Engineer: The target is the tautomerase cis-CaaD-like domain-containing protein from Morchella: MPTFQLTTTLPFTASQKATLAENITNIHCTLTGADRVAVQVIFRHLAPEDHYHGGLPTAAAVGTLIWVHTICKSGRTQEAKDRIMKDVLEMIAKEAGVEKRQILFYMQEIDIENTLQFFDELSLARRE

The starting binder is a nanobody, numbered sequentially along its chain: QVQLVESGGGLVQPGGSLRLSCAASGSIPYSYLVGWYRQAPGEQRESVASMKGLLNIKYADSVKGRFTISRDNAKNTVALQMNSLKPEDTAVYYCHAFHDYLGRVYDYWGQGTQVTVSS

Analyst: All structures and outcomes here are computed rather than measured, with each swap judged by how its predicted interface scores.

Engineer: The first trial pairs p.Gly53Arg with p.Leu55Phe in the binder's CDR2. What happens?

Analyst: Gly53 grazes the target from Cys29 to Gly33. Leu55 makes a backbone hydrogen bond with target Leu31 and rests against Leu31, Ala80 and Arg83. The pair is a large predicted loss against the starting design, and the binder has no reliable placement. Either larger side chain could be crowding the site.

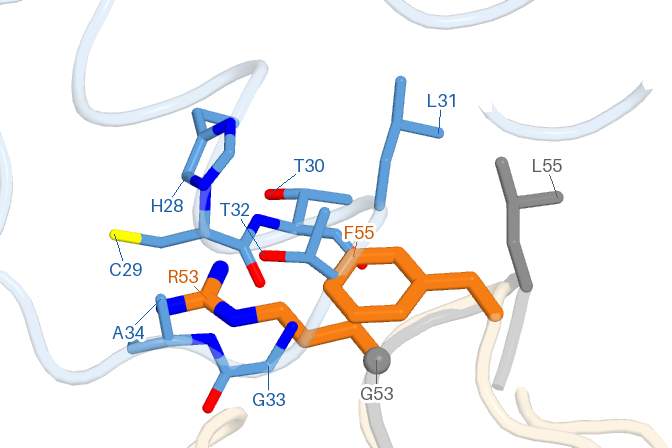
Swaps p.Gly53Arg and p.Leu55Phe are laid onto the earlier pose near target His28 to Ala34, with old side chains gray, new ones orange and target residues blue. Each close-up shows one of several predicted models, with close polar atoms joined by dashes; some don't hold up in repeat predictions, and the text doesn't count them.

Engineer: What about p.Gly53Pro with p.Leu54Phe?

Analyst: Next to the lightly touching Gly53, binder Leu54 lies against target Thr30 and forms backbone hydrogen bonds with Thr30 and Leu31. The variant comes out far behind in the prediction. Its position is uncertain. Proline may distort the backbone that makes those bonds, though the phenylalanine could also be responsible.

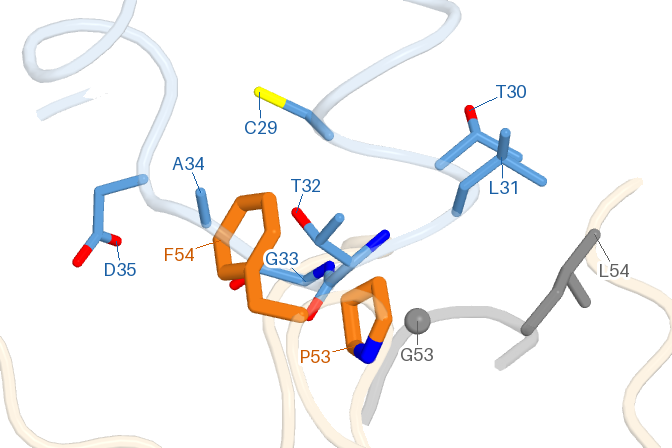
Swaps p.Gly53Pro and p.Leu54Phe are overlaid on the earlier pose beside target Cys29 to Asp35.

Engineer: And p.Leu55Asp together with p.His99Arg in CDR3?

Analyst: Leu55 sits against target Leu31, Ala80 and Arg83, while His99 only brushes target Asp35. This design is far inferior by the score, with no dependable pose. Putting a carboxylate against a largely nonpolar patch is plausibly costly, but the two swaps cannot be separated here.

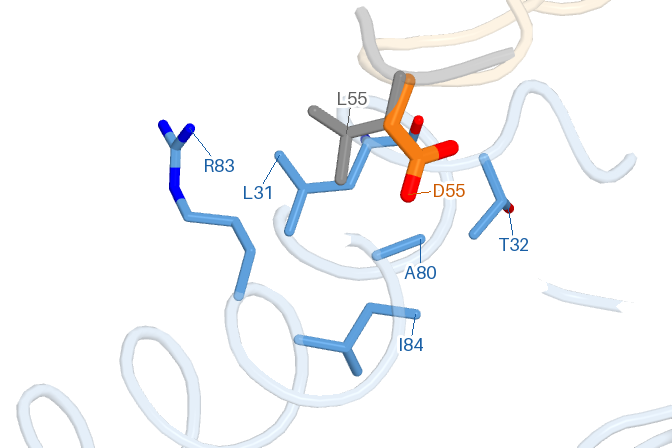
Swap p.Leu55Asp is laid onto the earlier pose near target Leu31, Ala80 and Arg83.

Engineer: How does p.Tyr30Arg fare in CDR1?

Analyst: The binder's Tyr30 leans on the target's Thr30. Replacing it brings a large predicted loss and leaves the complex poorly defined. As this is a single swap, it suggests that the flat ring supplies packing or loop support that a flexible, charged arginine cannot.

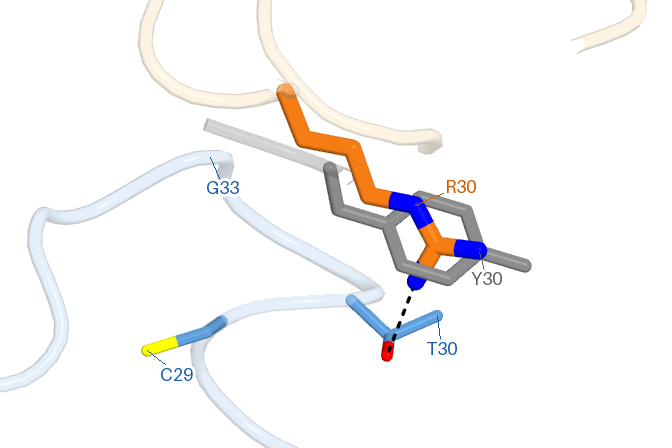
Swap p.Tyr30Arg is shown with target Cys29, Thr30 and Gly33.

Engineer: What comes of p.Ser31His with p.Leu54Gln?

Analyst: Binder Ser31 skims target Gly33, Ala34 and Asp35, and Leu54 covers target Thr30 beside its backbone bonds. The pair falls far behind in the prediction. No new contacts can be trusted. Glutamine could in principle make the same backbone bonds, so lost nonpolar packing or the histidine's bulk may be the cause.

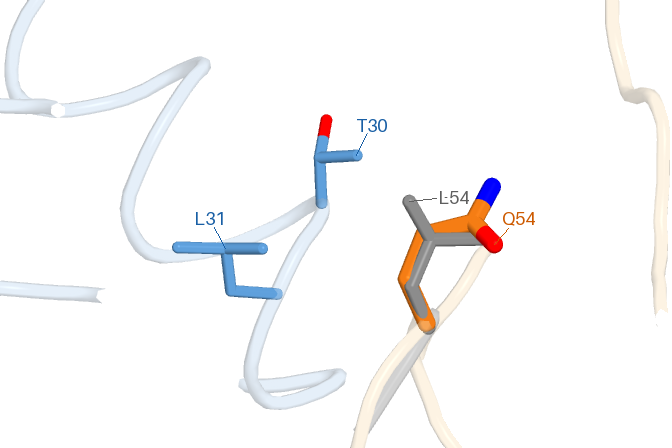
Swap p.Leu54Gln appears beside target Thr30 and Leu31.

Engineer: How does p.Gly103Arg fare in CDR3?

Analyst: Gly103 has no lasting contact with the target. The variant is superior by the score and becomes the running best, so Arg103 is carried forward. It forms a salt bridge with target Asp120. The likely benefit is that a long, positive side chain reaches an acidic group that glycine leaves unused.

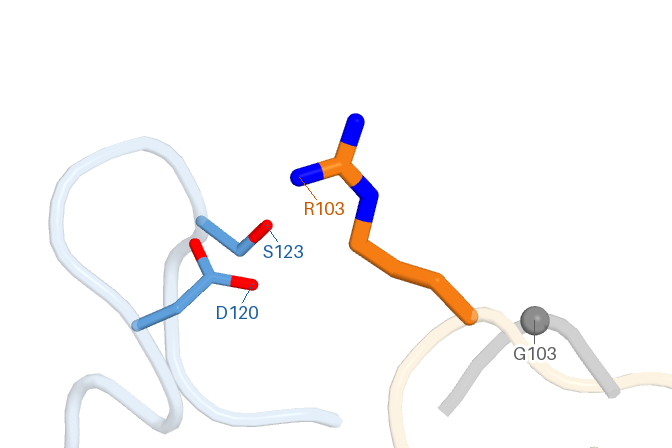
Swap p.Gly103Arg is shown with target Asp120 and Ser123.

Engineer: On that background, what do p.Leu55Trp and p.Arg103Lys do?

Analyst: They replace the leucine against target Leu31, Ala80 and Arg83, and the arginine paired with target Asp120. The result is a large predicted loss, without a settled pose. Lysine keeps the positive charge, so the bulky tryptophan is the likelier cause, although this trial does not isolate it.

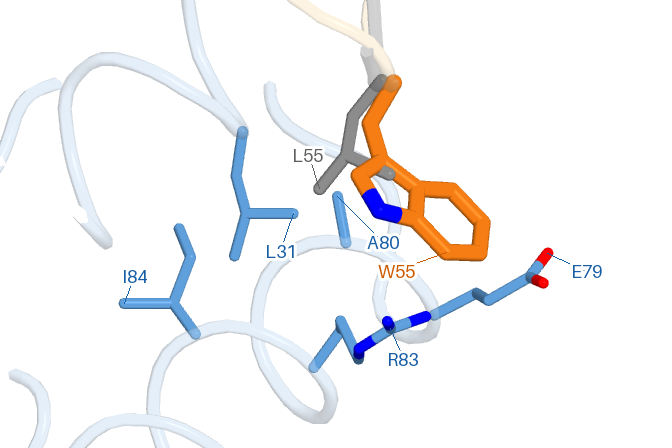
Swap p.Leu55Trp appears with target Leu31, Glu79, Ala80, Arg83 and Ile84.

Engineer: What about p.Gly53Pro with p.Leu54Met?

Analyst: Gly53 still skims target Cys29 to Gly33, and Leu54 now both packs against and hydrogen bonds with target Thr30 and Leu31. By the score, the variant is far inferior to the running best. It cannot be placed reliably. Methionine is a fairly mild replacement for leucine, which casts suspicion on the proline without proving it responsible.

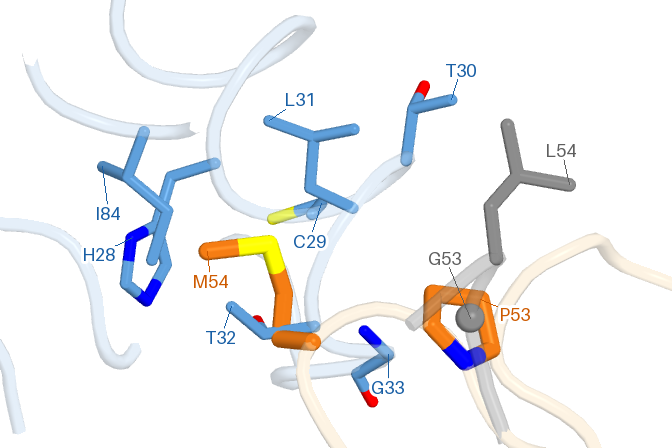
Swaps p.Gly53Pro and p.Leu54Met are overlaid on the earlier pose near target His28 to Gly33 and Ile84.

Engineer: And p.Leu55Arg by itself?

Analyst: Leu55 has its backbone bond to target Leu31 and its side chain among Leu31, Ala80 and Arg83. Arginine comes out far behind in the prediction, with no clear binding arrangement. A long, charged side chain probably suits this patch poorly, especially beside the target's own positive Arg83.

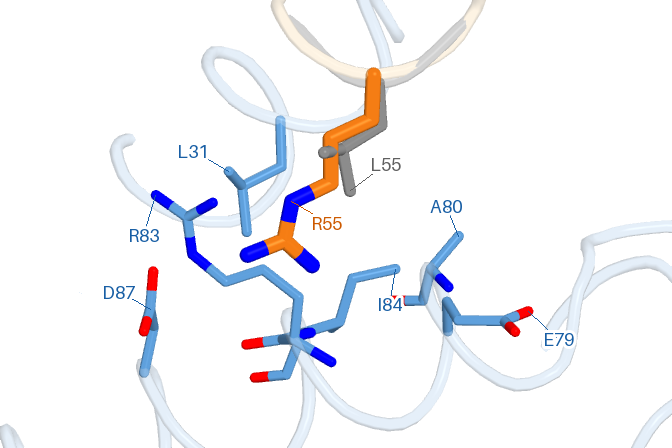
Swap p.Leu55Arg is laid onto the earlier pose near target Leu31, Ala80, Arg83 and Asp87.

Engineer: What does p.Gly53Arg do alone?

Analyst: The glycine makes only faint contact with target Cys29 to Gly33, yet replacing it is a large predicted loss. The pose becomes uncertain. Glycine may matter because its lack of a side chain lets CDR2 approach closely, or because it permits a turn that other residues resist.

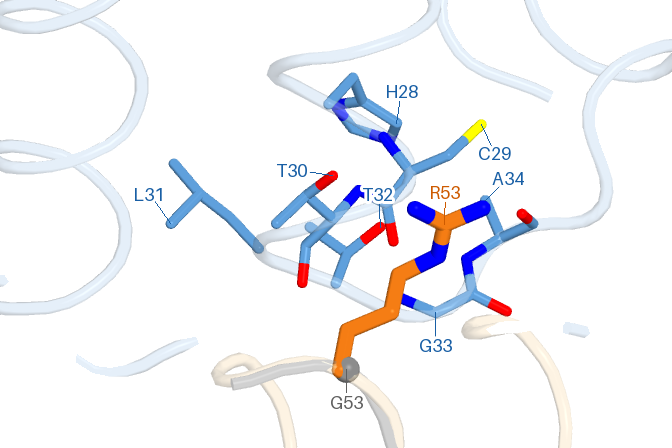
Swap p.Gly53Arg is overlaid on the earlier pose beside target His28 to Ala34.

Engineer: How about p.Asp100Asn in CDR3?

Analyst: Asp100 has no consistent partner on the target. The prediction is about level, and the running best keeps its aspartate. Asparagine finds no partner either, and binder Leu102 loses its packing against target Phe119. Neither that contact nor the removed charge seems decisive here.

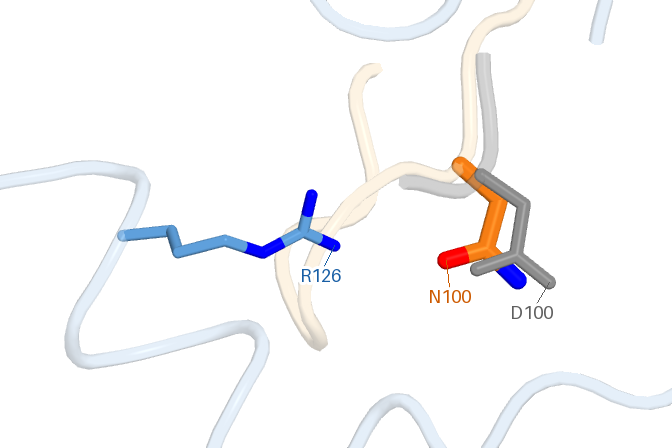
Swap p.Asp100Asn is shown with target Arg126.

Engineer: What happens with p.Leu55Lys?

Analyst: This again removes the leucine nestled against target Leu31, Ala80 and Arg83. It is far inferior by the score and yields no trustworthy pose. Lysine has a hydrocarbon stem, but its charged tip presumably makes it a poor substitute, much like arginine.

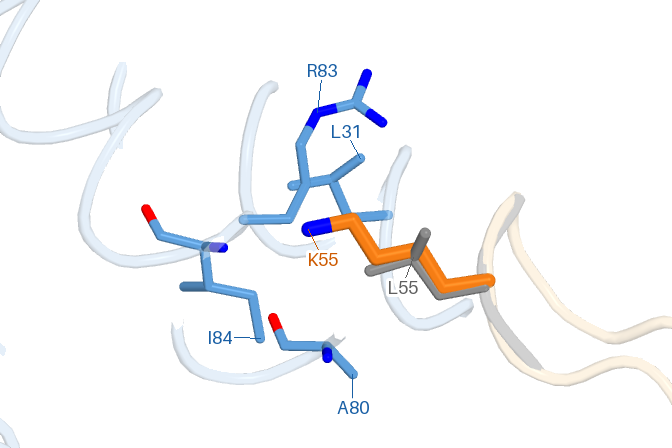
Swap p.Leu55Lys is laid onto the earlier pose among target Leu31, Ala80, Arg83 and Ile84.

Engineer: And p.Leu55Ser combined with p.Asn56His?

Analyst: Leu55 occupies that same patch, while binder Asn56 hydrogen bonds to the backbone of target Thr32. Together the swaps give a large predicted loss, and the binder's placement is unresolved. Serine may be too small and polar to replace the packing, and histidine may disrupt the neighboring bond.

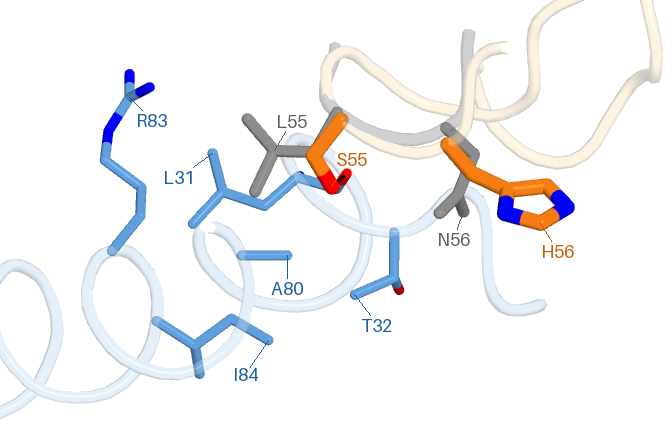
Swaps p.Leu55Ser and p.Asn56His appear with target Leu31, Thr32, Ala80 and Arg83.

Engineer: What about p.Leu55Val with p.Arg103Leu?

Analyst: Leu55 touches target Leu31, Ala80 and Arg83, and Arg103 pairs with target Asp120. The variant comes out behind in the prediction, though less severely than the earlier Leu55 variants. Val55 keeps the backbone bond and touches target Leu31, Thr32 and Ala80, but no longer Arg83. Leu103 has no stable contact. Packing also disappears between binder Ser31 and target Asp35, and between binder Leu102 and target Phe119. An aliphatic residue at 55 seems to preserve the pose, while its shorter reach, the missing salt bridge or both could explain the loss.

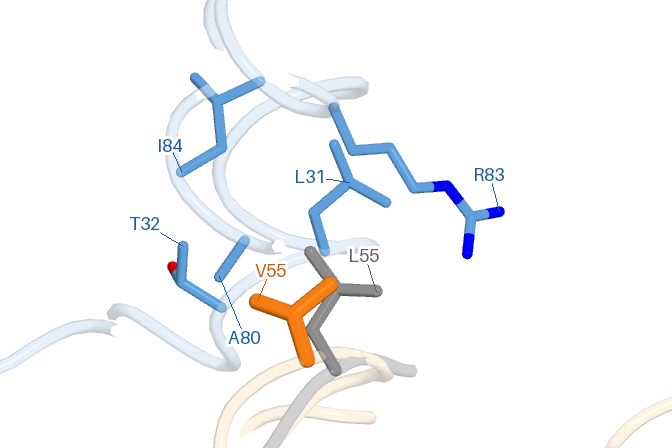
Swap p.Leu55Val is shown among target Leu31, Thr32, Ala80, Arg83 and Ile84.

Engineer: What comes of p.His99Tyr with p.Tyr101Arg in CDR3?

Analyst: In the running best, His99 hydrogen bonds to target Asp35, and Tyr101 lies against target Asp35 and Val37. The pair is a predicted gain, and both swaps are carried forward. Tyr99 keeps the hydrogen bond and adds packing against Asp35, while Arg101 touches that aspartate and forms a salt bridge with it. Binder Leu102 gains packing against target Asp35 and Val37, plus a backbone hydrogen bond to target Asp120, although binder Ser31 loses its packing against Asp35. Surrounding the carboxylate with complementary partners probably helps, but neither swap can take sole credit.

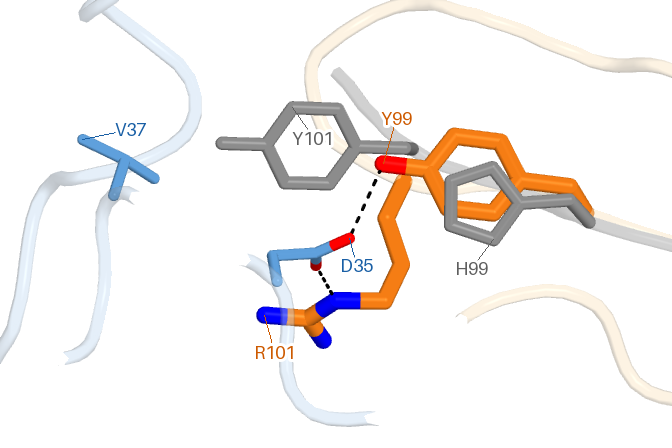
Swaps p.His99Tyr and p.Tyr101Arg appear with target Asp35 and Val37.

Engineer: What if p.Tyr99His restores the histidine while Arg101 stays?

Analyst: Tyr99 both hydrogen bonds to and presses against target Asp35. The reversal is inferior by the score, so tyrosine stays. Histidine retains the bond but not the packing, and binder Leu102 loses its new contacts with target Asp35, Val37 and Asp120. This isolates a contribution from Tyr99, perhaps because its larger ring also helps position the loop.

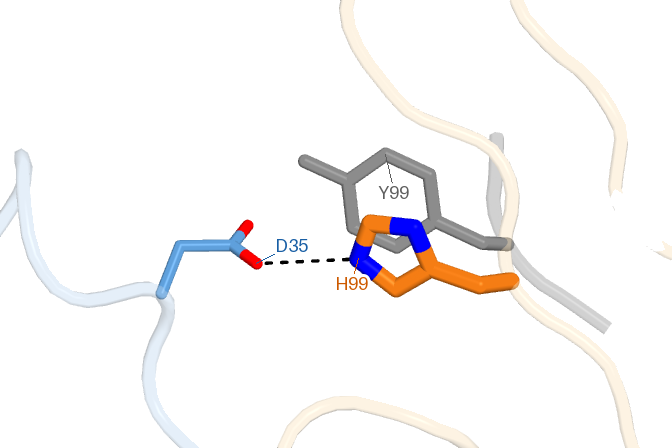
Swap p.Tyr99His is shown beside target Asp35.

Engineer: And p.Leu55Phe with p.Tyr99Ala?

Analyst: Leu55 meets target Leu31, Ala80 and Arg83, and Tyr99 engages target Asp35. This design lands far behind in the prediction, with no credible pose. Alanine cannot make tyrosine's side-chain bond, and phenylalanine may fit the leucine's site badly, so both loops could be affected.

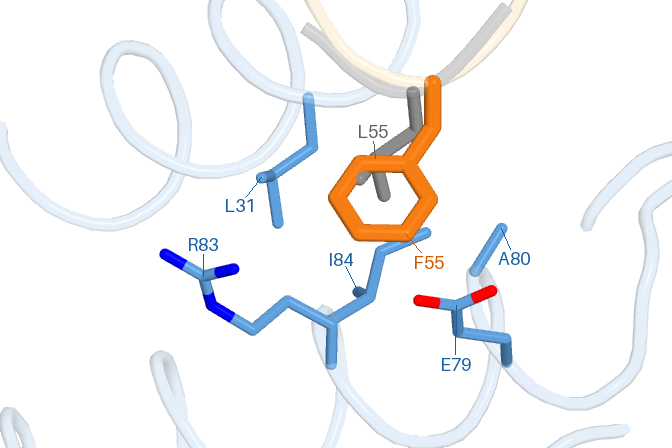
Swap p.Leu55Phe appears with target Leu31, Glu79, Ala80, Arg83 and Ile84.

Engineer: Which design is best overall?

Analyst: The one carrying p.His99Tyr, p.Tyr101Arg and p.Gly103Arg. It is far superior to the start by the score, and its predicted interface is moderately confident. Its sequence is: QVQLVESGGGLVQPGGSLRLSCAASGSIPYSYLVGWYRQAPGEQRESVASMKGLLNIKYADSVKGRFTISRDNAKNTVALQMNSLKPEDTAVYYCHAFYDRLRRVYDYWGQGTQVTVSS

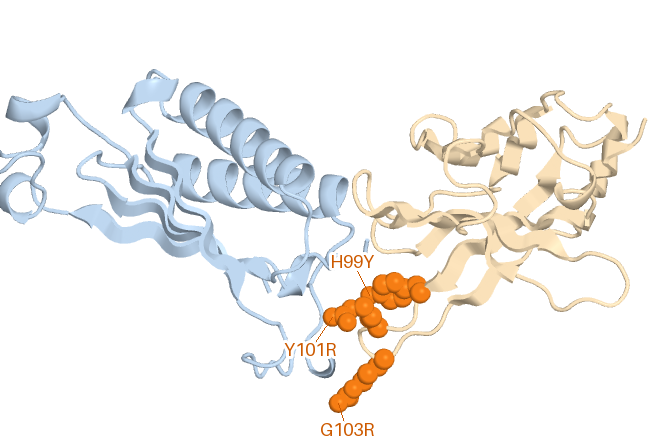
The whole final complex shows the target in pale blue and the binder in pale orange, with side chains that differ from the start as orange spheres.

Engineer: So what does this target want from a binder?

Analyst: The predictions favor a CDR2 that lies backbone to backbone with target Thr30 and Leu31. That means glycine at binder position 53 and leucine at 54 and 55, with Leu55 against target Leu31, Ala80 and Arg83. The case for Leu54 is less direct, since it changes only alongside other residues. Nearby, they favor aromatic Tyr30 against target Thr30. Binder Lys52 touches target Gly33 but is untested.

In CDR3, they favor partners for the target's acidic residues: Tyr99 and Arg101 around Asp35, and Arg103 near Asp120. In the final model, Arg103 bonds to the backbone of target Asp120 and rests against Glu121, so its earlier salt bridge is not a fixed feature. Binder Leu102 adds packing against target Asp35, Val37 and Phe119. Binder Arg104 sits near the like-charged target Arg127, a possible liability that no trial examines.

The predictions argue most clearly against arginine at binder positions 30 and 53, positive charge at 55 and a return to histidine at 99. On the weaker evidence of paired swaps, they also disfavor proline at 53 and aromatic, acidic or small polar side chains at 55.